# Side-chain swaps in a nanobody against a Lon N-terminal domain

The starting design is a 119-residue nanobody set against the Lon N-terminal domain of Lon protease 2 from Herpetosiphon aurantiacus. Every structure here is a computed model of the pair, and every outcome is predicted from such models rather than measured.

Target sequence: LPVLPLINTVLFPTMVTPLFVARELSMAAIEAAMSADRQIVAVAQRAIEIEEHDTSQLYQVGVIAHIERVLKLPDGTTSVLVQGQQRVQIVDWLATEPYINAQVQIIEPDHESSLAIEAMMRGVLASYEKVVKLSRTMPDDAYVAALNLEDASALADLIASTLPLDIVRRQQLLELFEVEERLRRLSVVLSQEI

Starting binder: EVQLVESGGGLVQAGGSLRLSCAASGFIFSIFQMGWYRQAPGKQRVVVASINNQGSTEYANSVKGRFTISRDNAKNTVYLQMNSLKPEDTAVYYCARIPHTSPKPLGSWGQGTQVTVSS

This is the structural model for those sequences.
Amino acid sequence: LPVLPLINTVLFPTMVTPLFVARELSMAAIEAAMSADRQIVAVAQRAIEIEEHDTSQLYQVGVIAHIERVLKLPDGTTSVLVQGQQRVQIVDWLATEPYINAQVQIIEPDHESSLAIEAMMRGVLASYEKVVKLSRTMPDDAYVAALNLEDASALADLIASTLPLDIVRRQQLLELFEVEERLRRLSVVLSQEI
Amino acid sequence: EVQLVESGGGLVQAGGSLRLSCAASGFIFSIFQMGWYRQAPGKQRVVVASINNQGSTEYANSVKGRFTISRDNAKNTVYLQMNSLKPEDTAVYYCARIPHTSPKPLGSWGQGTQVTVSS
Repeated sequence: LPVLPLINTVLFPTMVTPLFVARELSMAAIEAAMSADRQIVAVAQRAIEIEEHDTSQLYQVGVIAHIERVLKLPDGTTSVLVQGQQRVQIVDWLATEPYINAQVQIIEPDHESSLAIEAMMRGVLASYEKVVKLSRTMPDDAYVAALNLEDASALADLIASTLPLDIVRRQQLLELFEVEERLRRLSVVLSQEI
Repeated sequence: EVQLVESGGGLVQAGGSLRLSCAASGFIFSIFQMGWYRQAPGKQRVVVASINNQGSTEYANSVKGRFTISRDNAKNTVYLQMNSLKPEDTAVYYCARIPHTSPKPLGSWGQGTQVTVSS
């Protein structure tokens, strides 16, 4: 699959976002995806500036995303609207030209539910409300969006994608494949943000 | 029309602090990554800090622990708190939108704000 390295950005499952693209390597990956099935693998870069073809500077867990549209904004900026679908593990780097290409393993979502997970969801949601109310950077409606989620994995990923975390901590949350572990980590993170 | 107006620079002694501001207009501020770049005399512009639309931050190694980037989406403003300033921090500082796939910023540069750190 074509790979799109991202600066200071971790894409999560279900996350819908425009990505602003400005590099021939990245445009080639998008074009390859668009001429196939519109699927692209988003992975975070370990630094703002990296050697363009150096895959050792990329994280090994990313998200397979669907390219909804390629748009040109009024100011001439090119944006690509993507929707994150599933976590993937990079298995092998196949090529770095004309775009980065990788073999991936899809990580199936953890949809387990239990009384313990439901209690953790309530606790995380309560803490999230406090953090959103104190934040200067988070959307005012972030808490309302979280309230409407019944799936534990979707709730955890919404919170992880919206908190003002550094990229390393955000990537660590992406790398927790089990929802109970992810909720536990979020509980700690949220208590520190209060 | 996209506008980015930097302010808050000045002359400061080594070890001092400054807070830079960048007022943005003409685009949907909340969906863009923002960054601070600097250009020292005779050098290329380089990124020193970035903040994405969700508040995640990254820093160049030369400023990590001393500089803090922040944003206020309600005011369409990005900030750079600079502490423990060194003479090598002397530069013109610029804010810009950072694409997700390149450290090269979107759009044209503003005039910037001069920071001069005396020894």

Numbering runs sequentially along each chain, with no antibody scheme. In the binder's CDR3, H100 pairs its backbone with target I7 and F20, while T101 rests against target L4, V21 and S26. From CDR1, I31 and F32 lean on target F20. CDR2 surrounds target N8 with hydrogen bonds from S50, N52, S56 and E58, and framework V47 meets target I48 and E49.

Each mutant is made from the running best, initially this design, and compared with it.

## Q33Y

What does tyrosine do at position 33 in CDR1?

Prediction: Q33Y slightly lowers predicted affinity. Glutamine hydrogen-bonds to the backbone of target I7, whereas tyrosine lies against target N8 and bonds to T9. Contacts also shift elsewhere, and the gains apparently fall short of the losses.

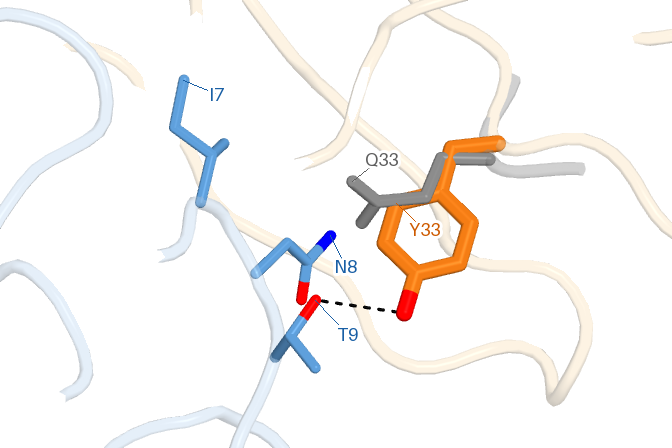
Q33Y beside target I7, N8 and T9, with the old side chain gray, the new one orange and target residues blue. Dashes in these pictures mark polar contacts in a single prediction; the discussion ignores those that don't recur across predictions.

## N52Y

How does CDR2 respond to tyrosine at position 52?

Prediction: With N52Y, the modelled interaction gets far weaker. Asparagine hydrogen-bonds to the backbone of target N8. The mutant cannot be placed reliably, so crowding by the ring is only a plausible explanation.

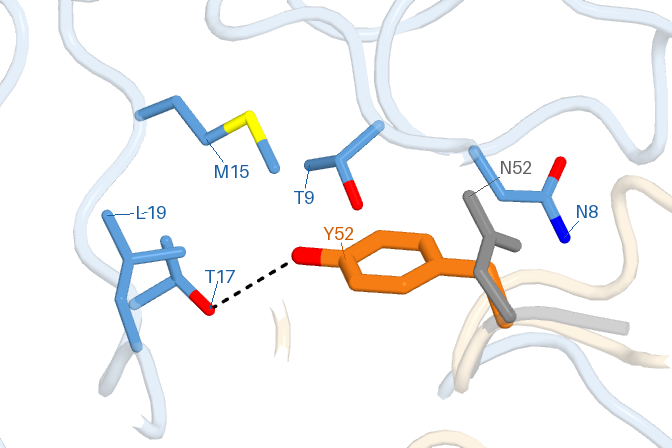
N52Y with target N8, T9, M15, T17 and L19.

## H100N

What follows when asparagine replaces the CDR3 histidine?

Prediction: H100N is computed to be unfavorable. Asparagine keeps the backbone pairing and the side-chain hydrogen bond to target F20's backbone, and adds a bond to target T9. It no longer packs against either residue, suggesting that polar bonds alone are insufficient here.

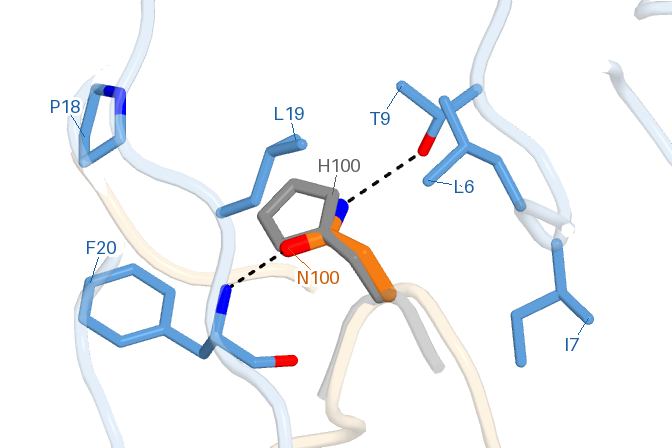
H100N among target I7, T9, L19 and F20.

## E58Q

Does the charge at CDR2 position 58 matter?

Prediction: Predicted affinity rises with E58Q, which becomes the running best. Glutamine retains glutamate's bond to the target N8 backbone and its packing against N8, I48 and I167, and also reaches target A47. Nearby, binder S56 gains a side-chain bond to target N8, and binder T57 pairs backbones with target L165. A neutral amide is probably easier than a charge to bury between isoleucines.

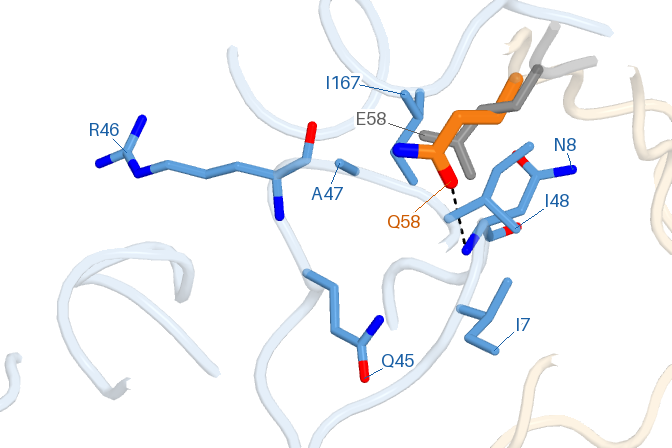
E58Q with target N8, A47, I48 and I167.

## Q54Y

How does tyrosine compare with glutamine at CDR2 position 54?

Prediction: Q54Y leaves predicted affinity about level and is not kept. Both side chains touch target M15. Tyrosine trades a hydrogen bond to the target S161 backbone for one to target R170, seemingly an even exchange.

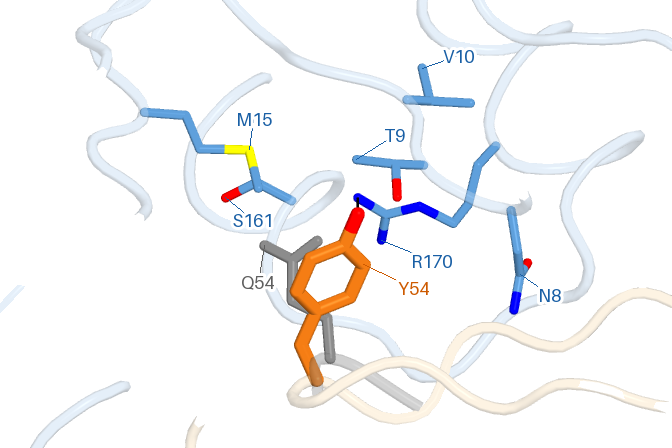
Q54Y near target M15, S161 and R170.

## H100T

What happens with threonine at binder position 100?

Prediction: H100T roughly ties by the score, so histidine stays. Threonine preserves the backbone pairing, the bond to target F20's backbone and the packing against target T9, L19 and F20, while adding target L6. Its hydroxyl and methyl groups appear to cover histidine's polar and packing roles.

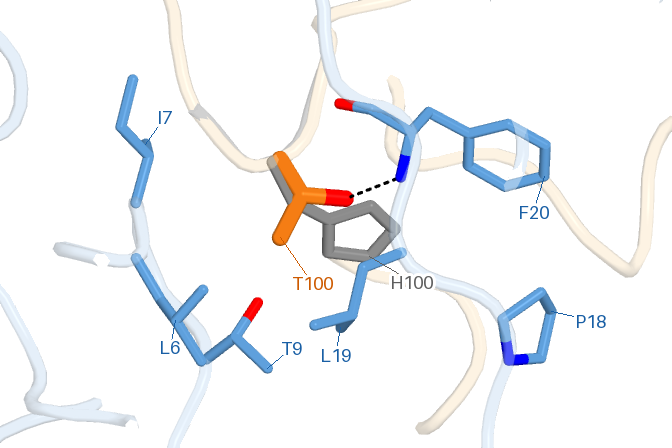
H100T among target L6, T9, L19 and F20.

## H100L

And with leucine at the same position?

Prediction: Predicted affinity falls sharply with H100L. The backbone pairing survives, but leucine's hydrocarbon side chain cannot bond to target F20's backbone and also stops packing against that residue. Binder S56 and T57 lose their recently gained bonds too, so the cost may extend beyond CDR3.

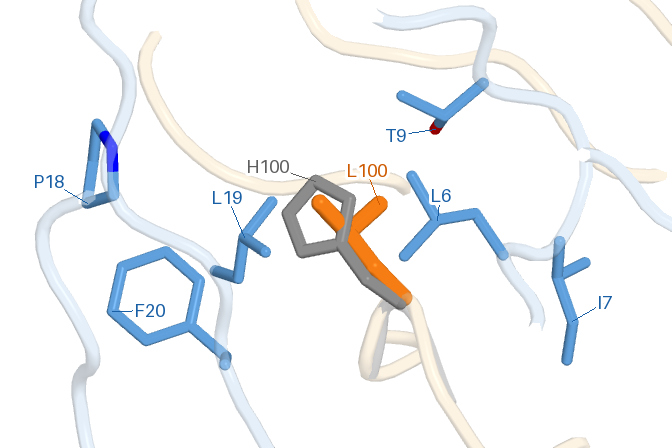
H100L with target I7, T9, L19 and F20.

## P99M

What does methionine do in place of CDR3 proline 99?

Prediction: P99M is expected to hurt. In the running best, proline rests on target A22. Methionine reaches target F20 and T77 as well, while binder I31 loses touch with F20. Proline's rigidity may be worth more than extra reach, because it restrains the backbone beside binder H100.

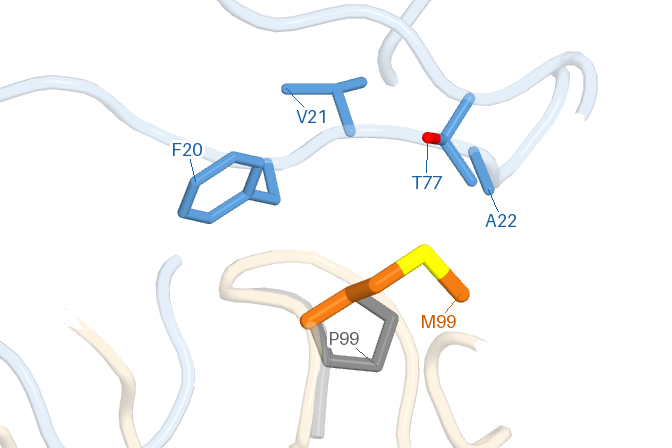
P99M beside target F20, A22 and T77.

## F32D

How does aspartate fare at position 32 in CDR1?

Prediction: F32D is far inferior by the score. Phenylalanine lies against target F20, but aspartate finds no lasting partner, and the nanobody sits differently. The aromatic contact probably helps set the orientation, a role that a small charged group is ill suited to fill.

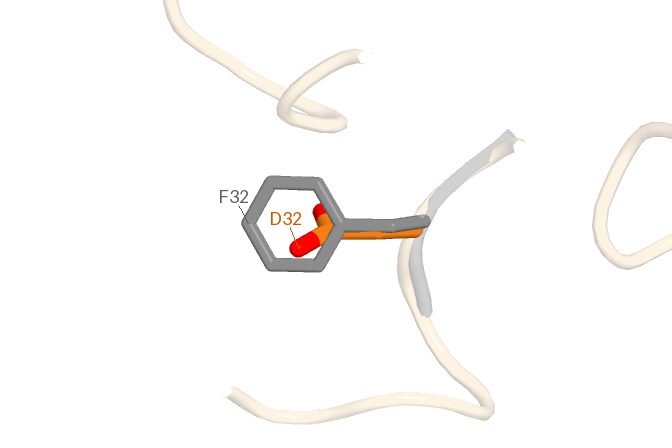
F32D with the old binder laid onto the new pose and no target residue near enough to draw.

## P99V

What about a compact, branched side chain at binder position 99?

Prediction: The modelled interaction gets weaker with P99V. Valine touches target F20 instead of A22. Binder I31 loses its F20 contact, and binder T57 its pairing with target L165. As with methionine, losing proline's backbone constraint is a reasonable explanation.

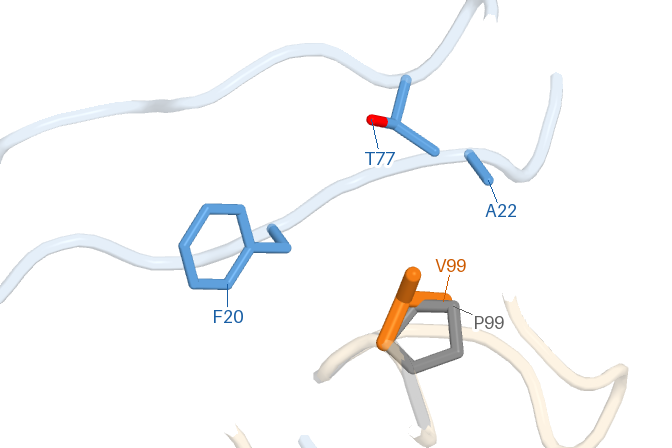
P99V near target F20, A22 and T77.

## R97Y

What comes of swapping CDR3 arginine 97 for tyrosine?

Prediction: R97Y lowers predicted affinity. Arginine, salt-bridged to target D75 in the starting design, only grazes it in the running best, and tyrosine has no consistent target partner. Binder I31, S56 and T57 all lose contacts, hinting at an indirect effect that the local contacts do not explain.

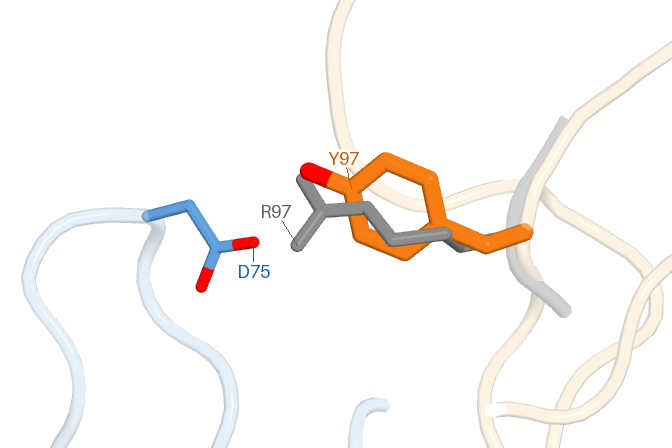
R97Y with target D75.

## L106T

How does a smaller, polar residue do at CDR3 position 106?

Prediction: L106T is computed to be about neutral, and leucine stays. Either side chain rests against target T77, so this contact does not seem to require leucine's larger hydrophobic surface.

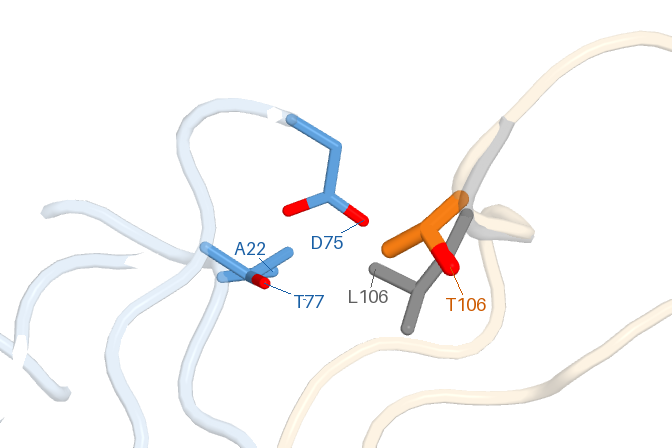
L106T beside target A22, D75 and T77.

## Q54F

What does phenylalanine bring to binder position 54?

Prediction: The modelled interaction hardly changes with Q54F, which is set aside. The ring keeps contact with target M15 and adds T17, but gives up the bond to target S161. That bond looks replaceable.

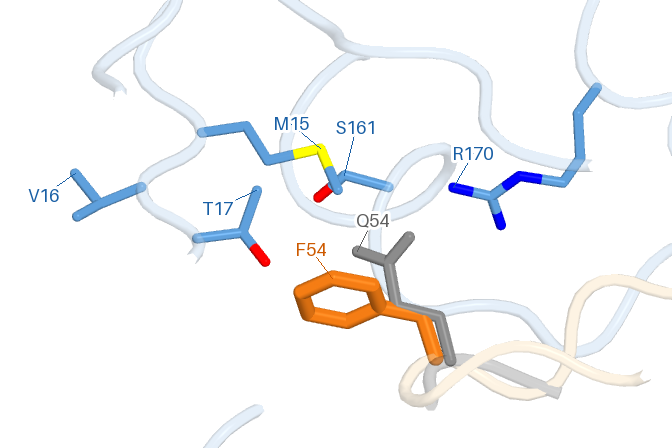
Q54F near target M15, T17 and S161.

## N53L

What happens with leucine next door, at position 53?

Prediction: N53L makes little difference to predicted affinity and is not carried forward. Asparagine just brushes target T17, while leucine settles against target P18. Any gain may be offset as binder I31 and H100 lose packing against target F20, and binder Q33 loses a bond to target N8.

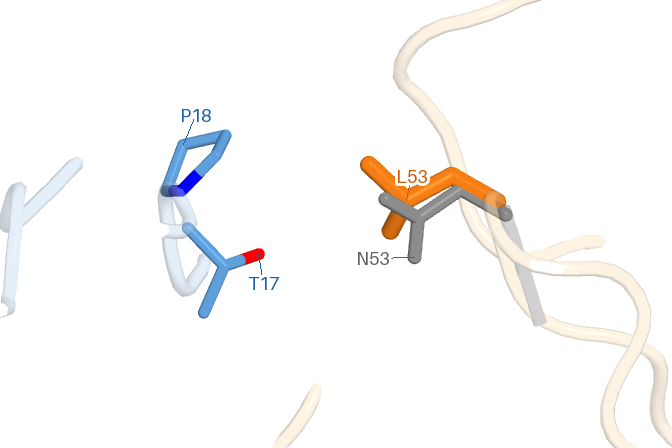
N53L with target T17 and P18.

## Q54V

How does the shorter valine fare at binder position 54?

Prediction: Q54V is about equal by the score, leaving the running best unchanged. Glutamine's contacts with target M15 and S161 give way to glancing ones, including target T162 and R170. The original side chain apparently contributes little overall.

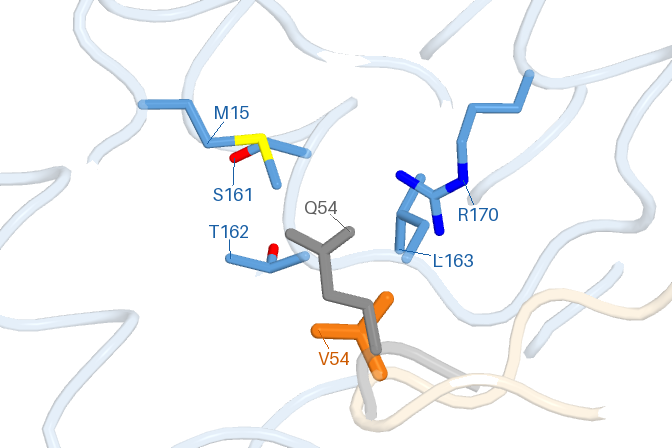
Q54V among target M15, S161, T162 and R170.

## S56G

What follows from removing the side chain at CDR2 position 56?

Prediction: S56G is computed to be favorable and joins E58Q in the running best. Glycine keeps the backbone bond to target N8 but loses serine's side-chain bonds to N8 and L165 and its contact with target R170. Binder T57 loses its pairing with L165, while binder I98 gains contact with target I7. These contacts do not readily explain the gain, though glycine may let the loop adopt a less strained shape.

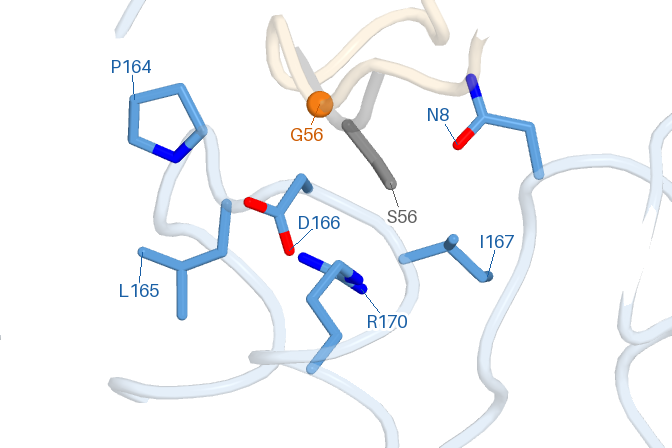
S56G beside target N8, L165 and R170.

## Q54L

With glycine at 56, what does leucine do at binder position 54?

Prediction: Predicted affinity holds roughly steady with Q54L, so glutamine remains. Glutamine now rests on target T162, whereas leucine bonds through its backbone to target T137. Its hydrophobic side chain finds no steady partner.

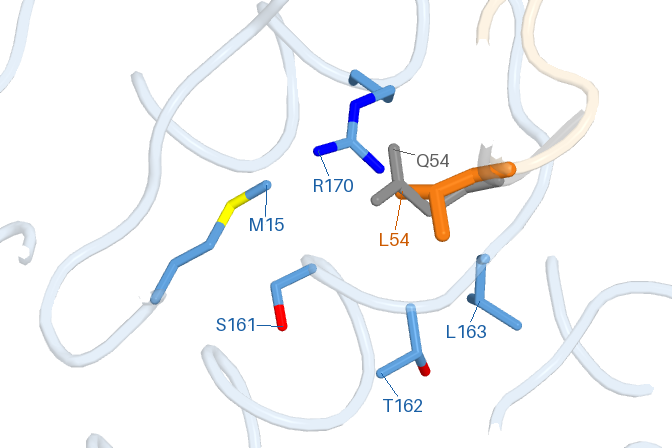
Q54L near target M15, S161, T162 and L163.

## Q54G

And what does glycine do there?

Prediction: Q54G is expected to help slightly and enters the running best. Packing against target T162 fades to light contact with T162, L163 and P164. Binder T57 regains its backbone pairing with target L165, although binder Q33 loses a bond to target N8. Since the other replacements were neutral, backbone freedom is a plausible source of this small gain.

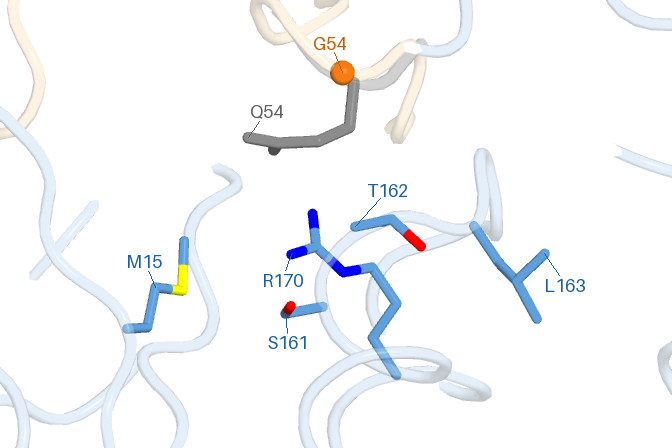
Q54G with target S161, T162 and L163.

## H100W

How does tryptophan compare with histidine at binder position 100?

Prediction: H100W makes the modelled interaction much weaker. Tryptophan retains the backbone pairing and the packing against target T9, L19 and F20, but its side chain bonds to T9 instead of the F20 backbone. Binder I98 and P99 lose contact with target I7 and F20, respectively. The missing bond and the extra bulk may both contribute.

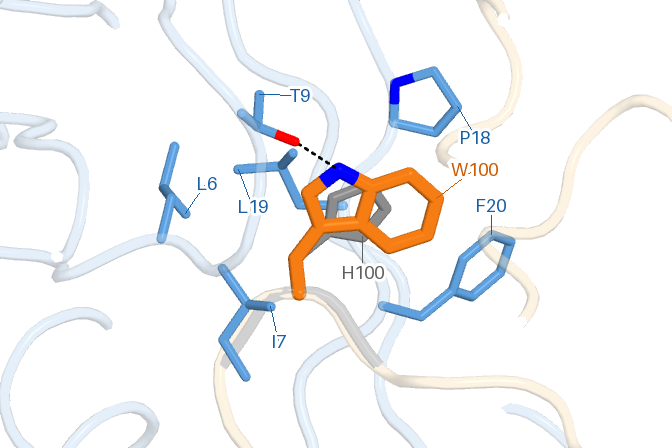
H100W among target I7, T9, L19 and F20.

## Q54G+S56G+E58Q

The best design overall is Q54G+S56G+E58Q, with predicted affinity far above that of the start and a confidently modelled interface. All of its swaps lie in CDR2.

Final binder: EVQLVESGGGLVQAGGSLRLSCAASGFIFSIFQMGWYRQAPGKQRVVVASINNGGGTQYANSVKGRFTISRDNAKNTVYLQMNSLKPEDTAVYYCARIPHTSPKPLGSWGQGTQVTVSS

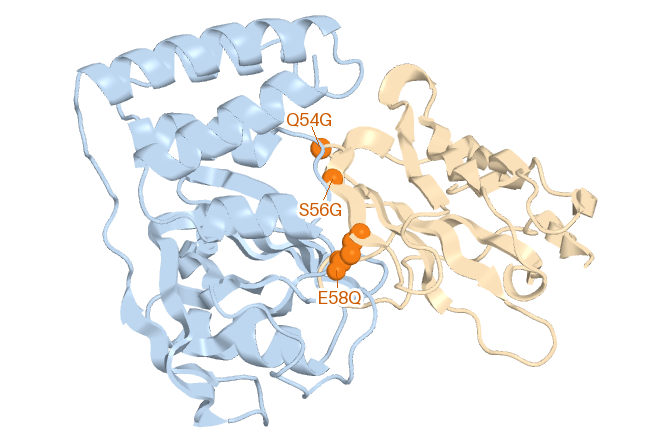
The whole final complex, with the target pale blue, the binder pale orange and Q54G+S56G+E58Q marked by orange spheres.

## What this target wants from a binder

Around target I7, T9 and F20, the predictions favor backbone pairing from binder position 100, with a modestly sized side chain that both packs closely and hydrogen-bonds to the F20 backbone. Histidine and threonine meet that description. Nearby, they favor keeping the binder's aromatic F32, rigid P99 and charged R97, although the arginine's role is unclear.

Around target N8 and L165 to I167, they favor a compact CDR2: asparagine at 52, neutral glutamine at 58, and glycine at 56 and, more weakly, at 54. In that arrangement, binder T57 pairs backbones with target L165 and I167. Binder positions 53 and 106 tolerate the swaps tried, and hydrophobic side chains at 54 bring no computed benefit.

The predictions weigh most heavily against tyrosine at 52, aspartate at 32, and leucine or tryptophan at 100, and only slightly against tyrosine at 33. On this surface, they favor a close fit to the target's exposed backbone over added side-chain bulk.